Substitutions in a minibinder directed at a Crp/Fnr family transcriptional regulator

Target, a Crp/Fnr family transcriptional regulator from Pseudomonadota (possibly a single domain): MNPNPISADERRLLKRLRALGPAERETLLAFADFLAARAEPSSRPPAVAREPRPVPRPEQESVVGAIKRLSQSYDMLERDVLLHETSALMSAHVLQGRSAHAVIDELEALFARHYHDYRARIAAQD

Starting binder, 64 residues: RSAEEMIEAMERLFEQHIDESDGDDARLVRRLMDTHLDELRDGSDEEAFRSAAKALAIFILNLR

Here is the predicted structure of the unmutated complex.
Amino acid sequence: MNPNPISADERRLLKRLRALGPAERETLLAFADFLAARAEPSSRPPAVAREPRPVPRPEQESVVGAIKRLSQSYDMLERDVLLHETSALMSAHVLQGRSAHAVIDELEALFARHYHDYRARIAAQD
Amino acid sequence: RSAEEMIEAMERLFEQHIDESDGDDARLVRRLMDTHLDELRDGSDEEAFRSAAKALAIFILNLR
Repeated sequence: MNPNPISADERRLLKRLRALGPAERETLLAFADFLAARAEPSSRPPAVAREPRPVPRPEQESVVGAIKRLSQSYDMLERDVLLHETSALMSAHVLQGRSAHAVIDELEALFARHYHDYRARIAAQD
Repeated sequence: RSAEEMIEAMERLFEQHIDESDGDDARLVRRLMDTHLDELRDGSDEEAFRSAAKALAIFILNLR
């Protein structure tokens, strides 16, 4: 079924989809399926803040490994609020030559900051 | 840093941290990322690299 009316984002997506060749269209649709399968359903916000899950830290850790670990540990945080800063830190590691250790420290601070904001939002619901 | 060095670093990070259980999803993200990295090879455009980094970040943040 072709939706009508549709949002500006939906129109942009349909335009892009129609301009793609068959292989790229399949890739776009598969990536949409990947994201949808991992999205949490819309549900009521929890009444109680969830706590970070313990995830073992490896003895040596890459920037990508740290993002994976922190995402698993802070699974209550919305991915879209993390995306910009996370990608910026990955880019800083590769483009500006920042050490993995320094970038991982910043990643930990980033996730902790967003967790603090999450807890504040839950507390303010009262 | 040359474009090739940045591309190799990104590919190494992707390969080292996407395990076998992510099979089809990992191939999907690889294809999306490769499109952006090909643009980097063609023009050394920092924006193309940032786009590839965003694709990888989306994948990693949505693993679980």

The site was largely helical. The binder's third helix lay against target Val64, Ile67, Lys68 and a stretch from Arg79 to Leu95. Its first helix reached target Val64, Val94 and Leu95, and its second covered Thr27, Phe31 and Phe34. All structures were predicted, and every binding outcome was computed from their interfaces rather than measured. Each variant was compared with the parent sequence, the best design up to that point, and all substitutions were in the binder.

Variant 1. Changing leucine 13 to phenylalanine, leucine 32 to phenylalanine and phenylalanine 59 to tyrosine weakened predicted binding. Leu13 had rested on target Val64 and Val94, Leu32 on Thr27 and Phe31, and Phe59 on Phe34. The variant could not be placed reliably. Added bulk may have crowded these contacts, but no single substitution could be blamed.

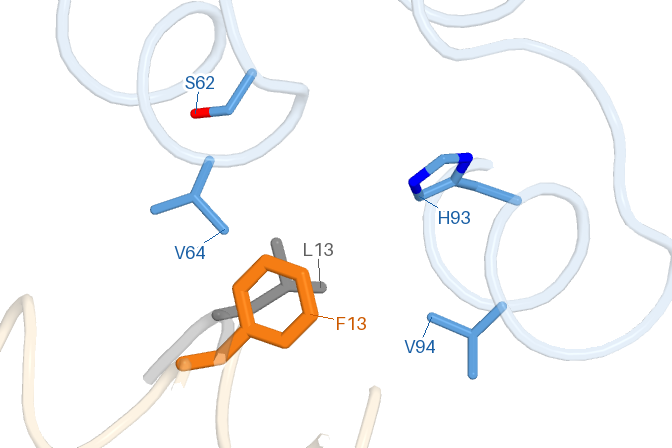
Leucine 13 to phenylalanine near target Val64 and Val94, with the old side chain gray, the new one orange and target residues blue. Only one of the repeated predictions is pictured each time, with dashes for its possible hydrogen bonds; the text follows the consensus of the predictions, so the two can differ.

Variant 2. With arginine 64 changed to methionine, predicted affinity was lower. Arg64, the binder's last residue, had formed a salt bridge with target Glu40. Uncharged methionine could not replace that pairing, a possible reason, although the model was too uncertain to show new contacts.

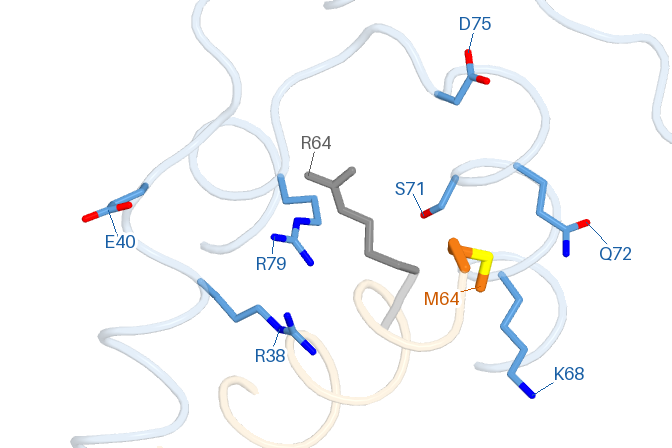
Arginine 64 to methionine, with target Arg38, Glu40 and Arg79.

Variant 3. The substitution of leucine 28 to histidine underperformed in silico. From the second helix, Leu28 had nestled among target Thr27, Ala30, Phe31 and Phe34. No dependable complex emerged, and a polar ring probably suited this mostly nonpolar patch less well.

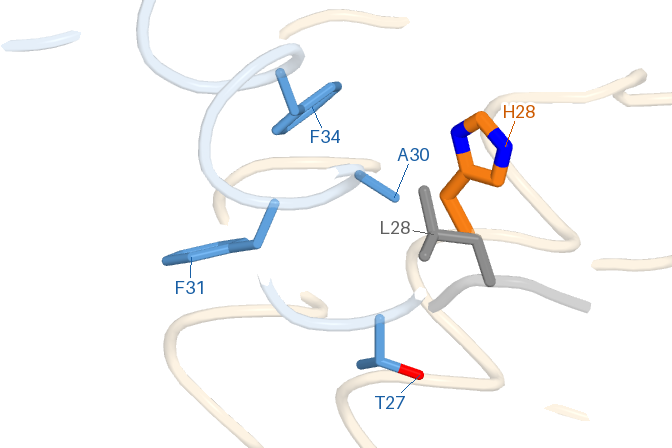
Leucine 28 to histidine beside target Thr27, Ala30, Phe31 and Phe34.

Variant 4. Changing arginine 64 to aspartate gave a binder predicted to bind more weakly. Its placement was unresolved, but an acid now replaced the partner of target Glu40. Both substitutions at this position were consistent with a useful positive charge in this parent sequence.

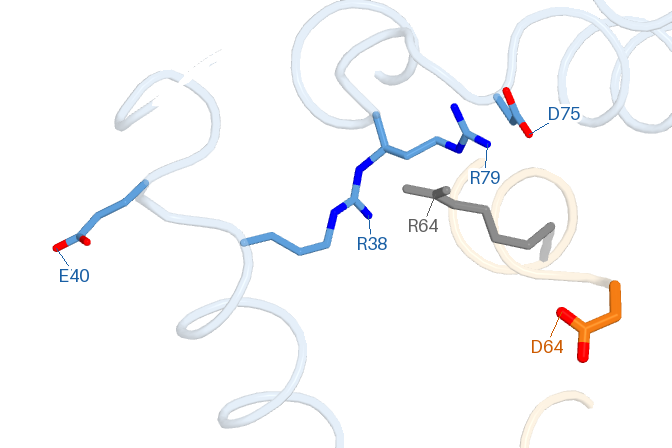
Arginine 64 to aspartate, with target Arg38 and Glu40.

Variant 5. Predicted binding was weaker after the substitution of asparagine 62 to valine. At the end of the third helix, Asn62 had touched target Phe34 and made a backbone hydrogen bond to Arg38. The new arrangement was uncertain; a branched, nonpolar side chain may have fitted this helix end poorly.

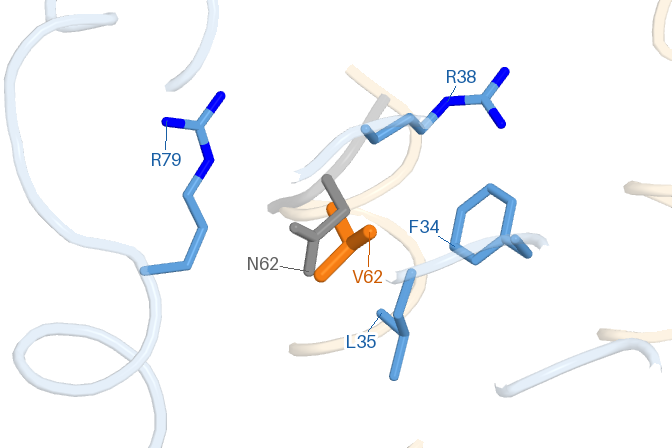
Asparagine 62 to valine, overlaid on the parent pose near target Phe34 and Arg38.

Variant 6. Changing arginine 1 to leucine left predicted affinity about the same. Arg1 had hydrogen-bonded to the backbone of target Val94, whereas leucine leaned against that residue. One contact apparently compensated for the other, and the parent sequence was retained.

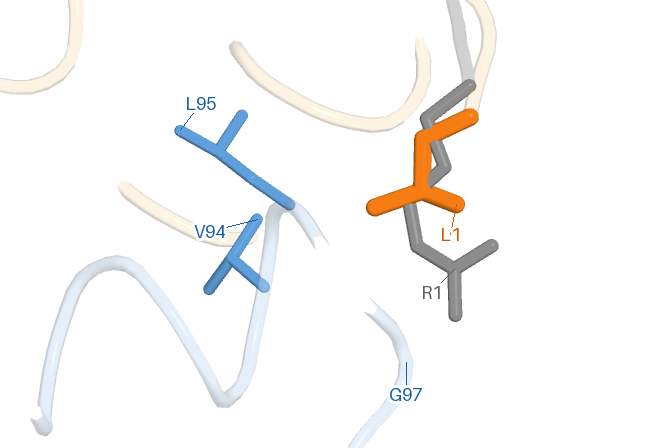
Arginine 1 to leucine beside target Val94 and Leu95.

Variant 7. The substitution of isoleucine 60 to glutamate lowered predicted affinity. Ile60, in the third helix, had fitted against target Val64, Ile67 and Lys68. No convincing pose was found. Placing a carboxylate against nonpolar residues probably cost more than the nearby lysine could repay.

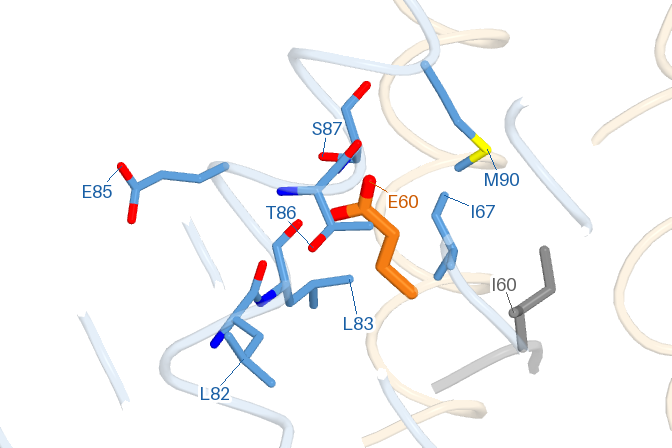
Isoleucine 60 to glutamate, overlaid on the parent pose with target Ile67, Leu83 and Met90.

Variant 8. With arginine 1 changed to histidine, the binder performed comparably in silico. His1 touched target Leu95 and hydrogen-bonded to its backbone instead of that of Val94, while binder Arg31 lost a hydrogen bond to target Thr27. The terminus seemed tolerant, and the parent sequence stayed unchanged.

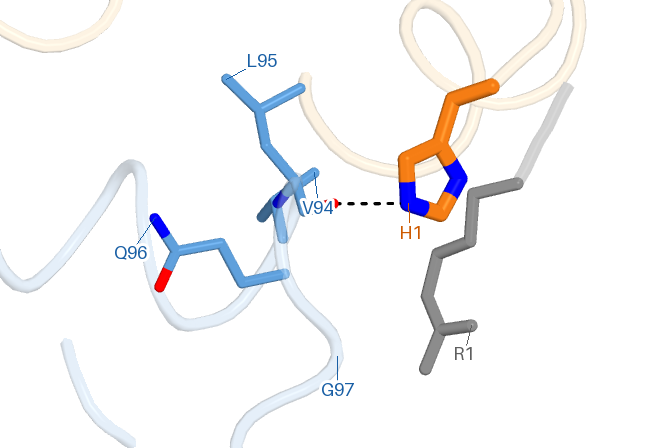
Arginine 1 to histidine near target Val94, Leu95 and Gly97.

Variant 9. Together, lysine 54 to glutamate, leucine 56 to isoleucine and leucine 61 to glutamate weakened predicted binding. Lys54 had only grazed target Leu83 and Ser87, and Leu56 had contacted Met90. Leu61 had sat among Ile67, Arg79, Leu82 and Leu83, with a backbone hydrogen bond to Arg79. A charge in that largely hydrophobic pocket was a plausible cause, but it was not tested alone and the complex was poorly defined.

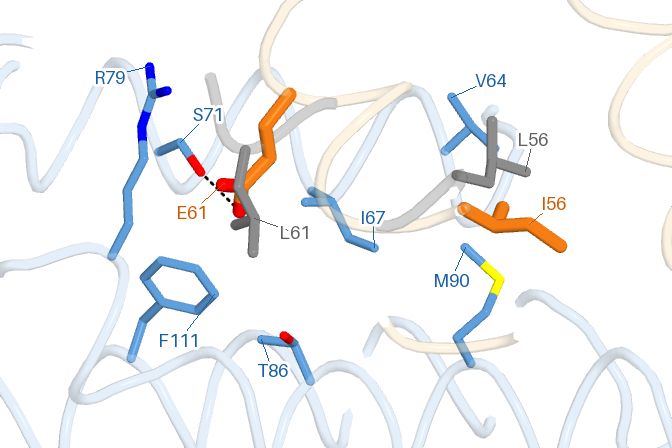
Leucine 61 to glutamate and leucine 56 to isoleucine, with target Ile67, Arg79 and Met90.

Variant 10. A binder combining phenylalanine 49 to leucine with isoleucine 60 to tryptophan underperformed in silico. Phe49 had covered target Ser91, Val94 and Leu95, and Ile60 had met Val64, Ile67 and Lys68. Lost coverage at one position or crowding at the other could have been responsible; the uncertain model did not distinguish them.

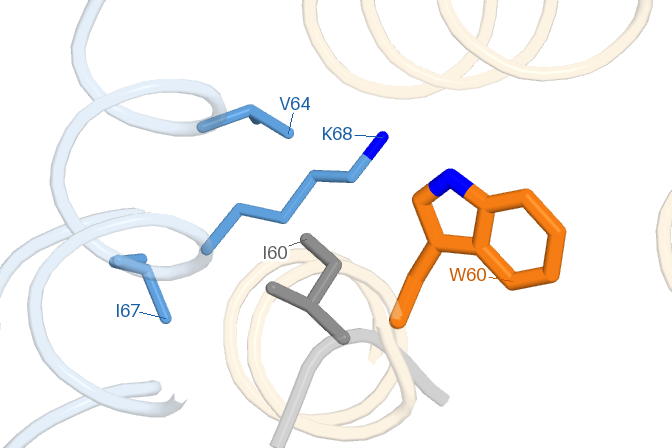
Isoleucine 60 to tryptophan, overlaid on the parent pose beside target Val64, Ile67 and Lys68.

Variant 11. Changing aspartate 25 to asparagine and leucine 63 to serine strengthened predicted binding. Asp25 had touched target Phe34 and formed a salt bridge with Arg38, whereas Asn25 only brushed Phe34. Leu63 had contacted Lys68, whereas Ser63 lightly met Phe34 and Arg38. Binder Phe59 and Ile60 gained packing on target Phe31 and Met90, respectively. This may have outweighed the lost salt bridges, including that of binder Arg64, which left target Glu40 and lay near the like-charged Arg38. Both substitutions entered the parent sequence.

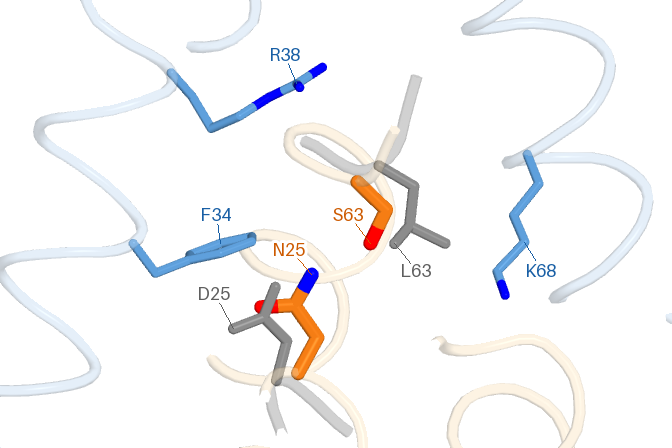
Aspartate 25 to asparagine and leucine 63 to serine, with target Phe34, Arg38 and Lys68.

Variant 12. Predicted affinity was far lower with arginine 31 changed to histidine and leucine 32 to glutamate. In the parent sequence, Arg31 had paired with target Glu26 and touched Thr27, while Leu32 had rested on Thr27 and Phe31. The variant had no reliable pose. Losing the salt bridge, adding an acid beside an aromatic ring, or both might explain the drop.

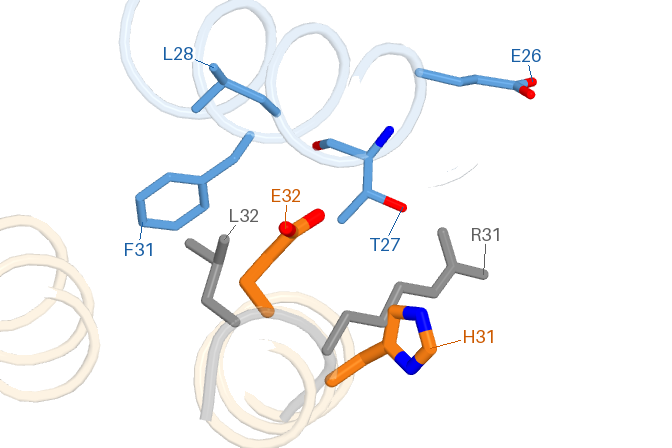
Arginine 31 to histidine and leucine 32 to glutamate near target Glu26, Thr27 and Phe31.

Variant 13. The pairing of arginine 1 to lysine with alanine 9 to valine was predicted to bind more weakly. Both original residues had contacted target Val94, Arg1 by a hydrogen bond to its backbone and Ala9 by packing. Because position 1 had tolerated other residues, the bulkier valine in the first helix was the likelier cause, though no trustworthy structure supported this.

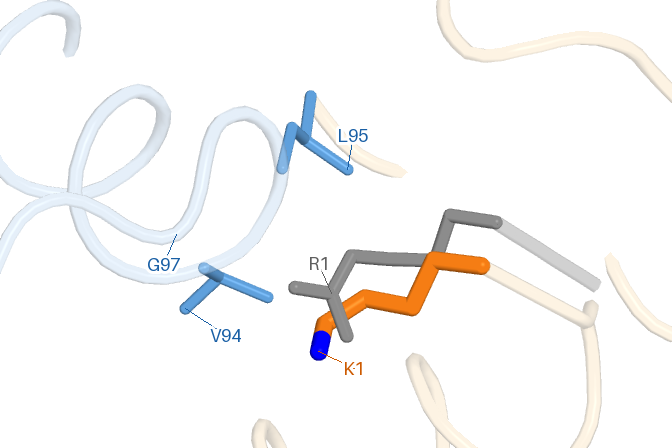
Arginine 1 to lysine beside target Val94, Leu95 and Gly97.

Variant 14. Changing alanine 57 to valine weakened predicted binding. Ala57, in the third helix, had sat against target Ser87, and the new contacts could not be established. This parent sequence may have left too little room for a branched side chain there.

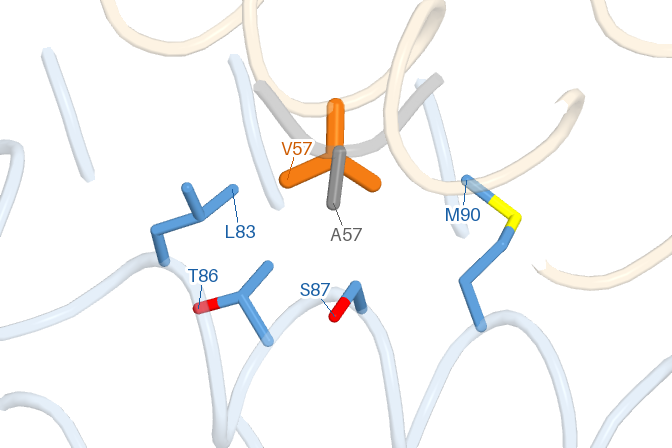
Alanine 57 to valine among target Leu83, Thr86, Ser87 and Met90.

Variant 15. With isoleucine 58 changed to threonine, predicted affinity was far higher. Ile58 had packed against target Phe31 and Leu83, whereas Thr58 only skimmed these and Leu35. Farther away, binder Arg1 gained a hydrogen bond to the backbone of target His93 and contact with Gly97, and binder Leu13 reached target Val63. The local contacts did not explain the gain, but the binder may have settled differently. This variant became the parent sequence.

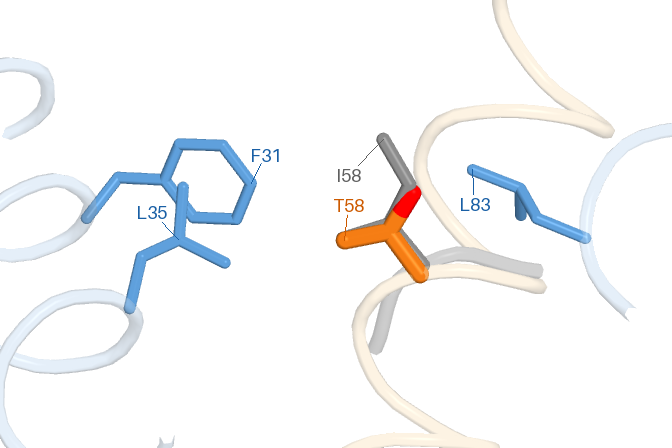
Isoleucine 58 to threonine near target Phe31, Leu35 and Leu83.

Variant 16. The substitution of asparagine 25 to tyrosine outperformed the parent sequence in silico and was carried forward. Asn25 had made marginal contact with target Phe34, and Tyr25 made no consistent contact with the target. The interface therefore offered no explanation.

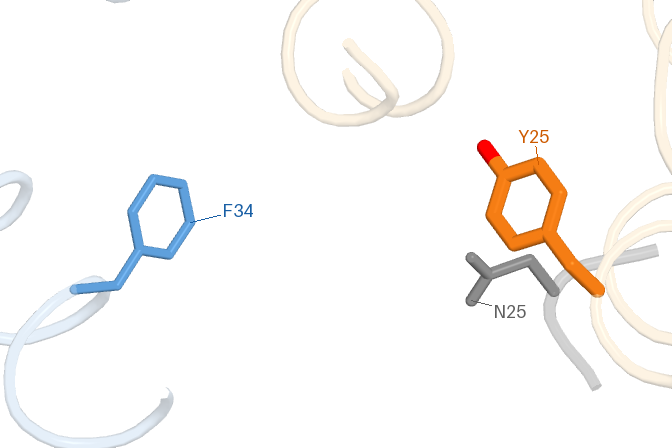
Asparagine 25 to tyrosine, shown with target Phe34.

Variant 17. Changing glutamate 20 to lysine made predicted binding far weaker. Glu20, in the first helix, had formed a salt bridge with target Lys68. No credible complex was obtained, but the charge reversal presumably turned attraction into repulsion.

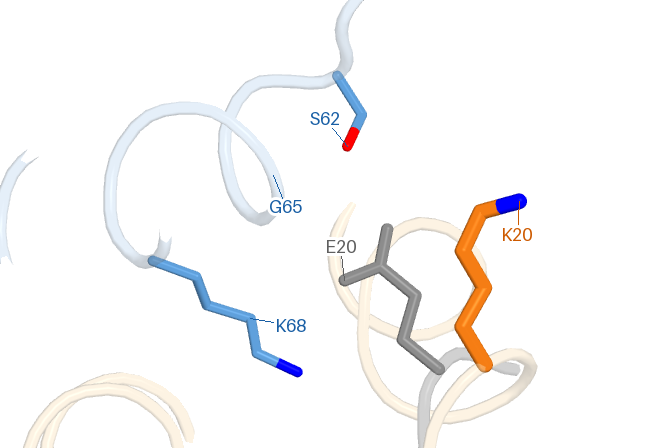
Glutamate 20 to lysine, overlaid on the parent pose near target Ser62, Gly65 and Lys68.

Variant 18. After the substitution of leucine 56 to asparagine, the binder was predicted to bind much more weakly. Leu56 had lain against target Met90, and the variant's position was indeterminate. A short polar amide was probably a poor partner for methionine and may also have destabilized the third helix.

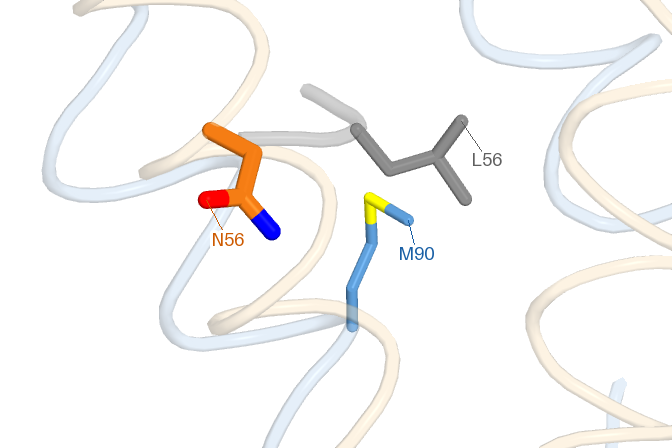
Leucine 56 to asparagine, overlaid on the parent pose beside target Met90.

Variant 19. Combining leucine 32 to valine, alanine 57 to valine and threonine 58 to phenylalanine raised predicted affinity, and all were kept. Neither Leu32 nor Val32 contacted the target steadily, and Phe58, like Thr58, only grazed target Leu83. Whereas Ala57 had packed on Ser87, Val57 also reached Leu83, Thr86 and Met90. Binder Ala53 and Lys54 gained packing on target Met90 and Leu83, respectively, and binder Gln16 exchanged packing on target Ser62 for a hydrogen bond. Binder Ala9 lost target Val94, and Leu13 lost Val63. Since Val57 alone had underperformed in variant 14, its fit apparently depended on the surrounding sequence, and no substitution could take sole credit.

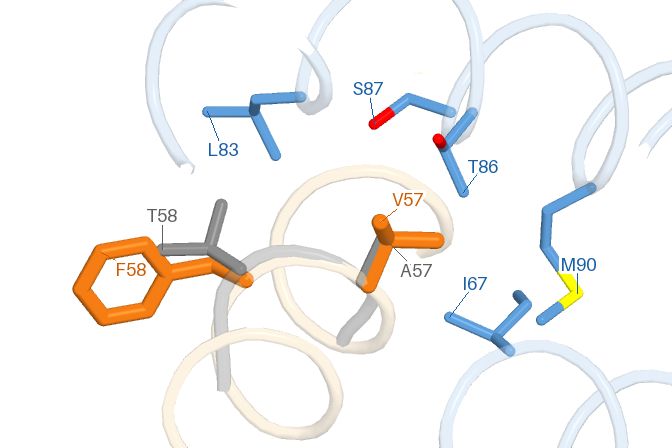
Alanine 57 to valine and threonine 58 to phenylalanine, with the parent overlaid on the new pose near target Leu83, Thr86, Ser87 and Met90.

Variant 19 was the best design overall, with a confidently modelled interface and far stronger predicted binding than the starting binder. It differed from the start by Tyr25, Val32, Val57, Phe58 and Ser63.

Final binder: RSAEEMIEAMERLFEQHIDESDGDYARLVRRVMDTHLDELRDGSDEEAFRSAAKALVFFILNSR

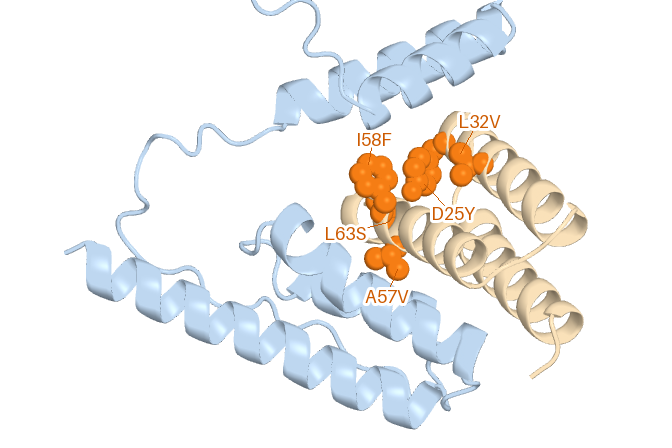
The final complex, with the target pale blue, the binder pale orange and side chains differing from the start as orange spheres.

The predictions favored a nonpolar face on the binder's third helix. Ile60 and Leu61 covered target Val64, Ile67, Leu82 and Leu83, while Ala53 and, in the final context, Val57 fitted the surface around Ser87 and Met90. Binder Met6, Met10, Leu13 and Phe49 extended this packing over target Val94, Leu95 and their neighbors. Leucine was preferred to the polar residues tried at binder positions 28 and 56.

At the edges, the models favored glutamate over lysine at binder position 20, near target Lys68, and asparagine over valine at position 62, near Arg38. Position 1 was tolerant, the salt bridges of Asp25 and Arg64 were dispensable in a suitable context, and position 58 did better in silico without isoleucine's close packing. The predictions argued against polar or charged residues in the hydrophobic patches, especially an acid at position 60 and possibly at 61, and against a positive charge facing target Lys68.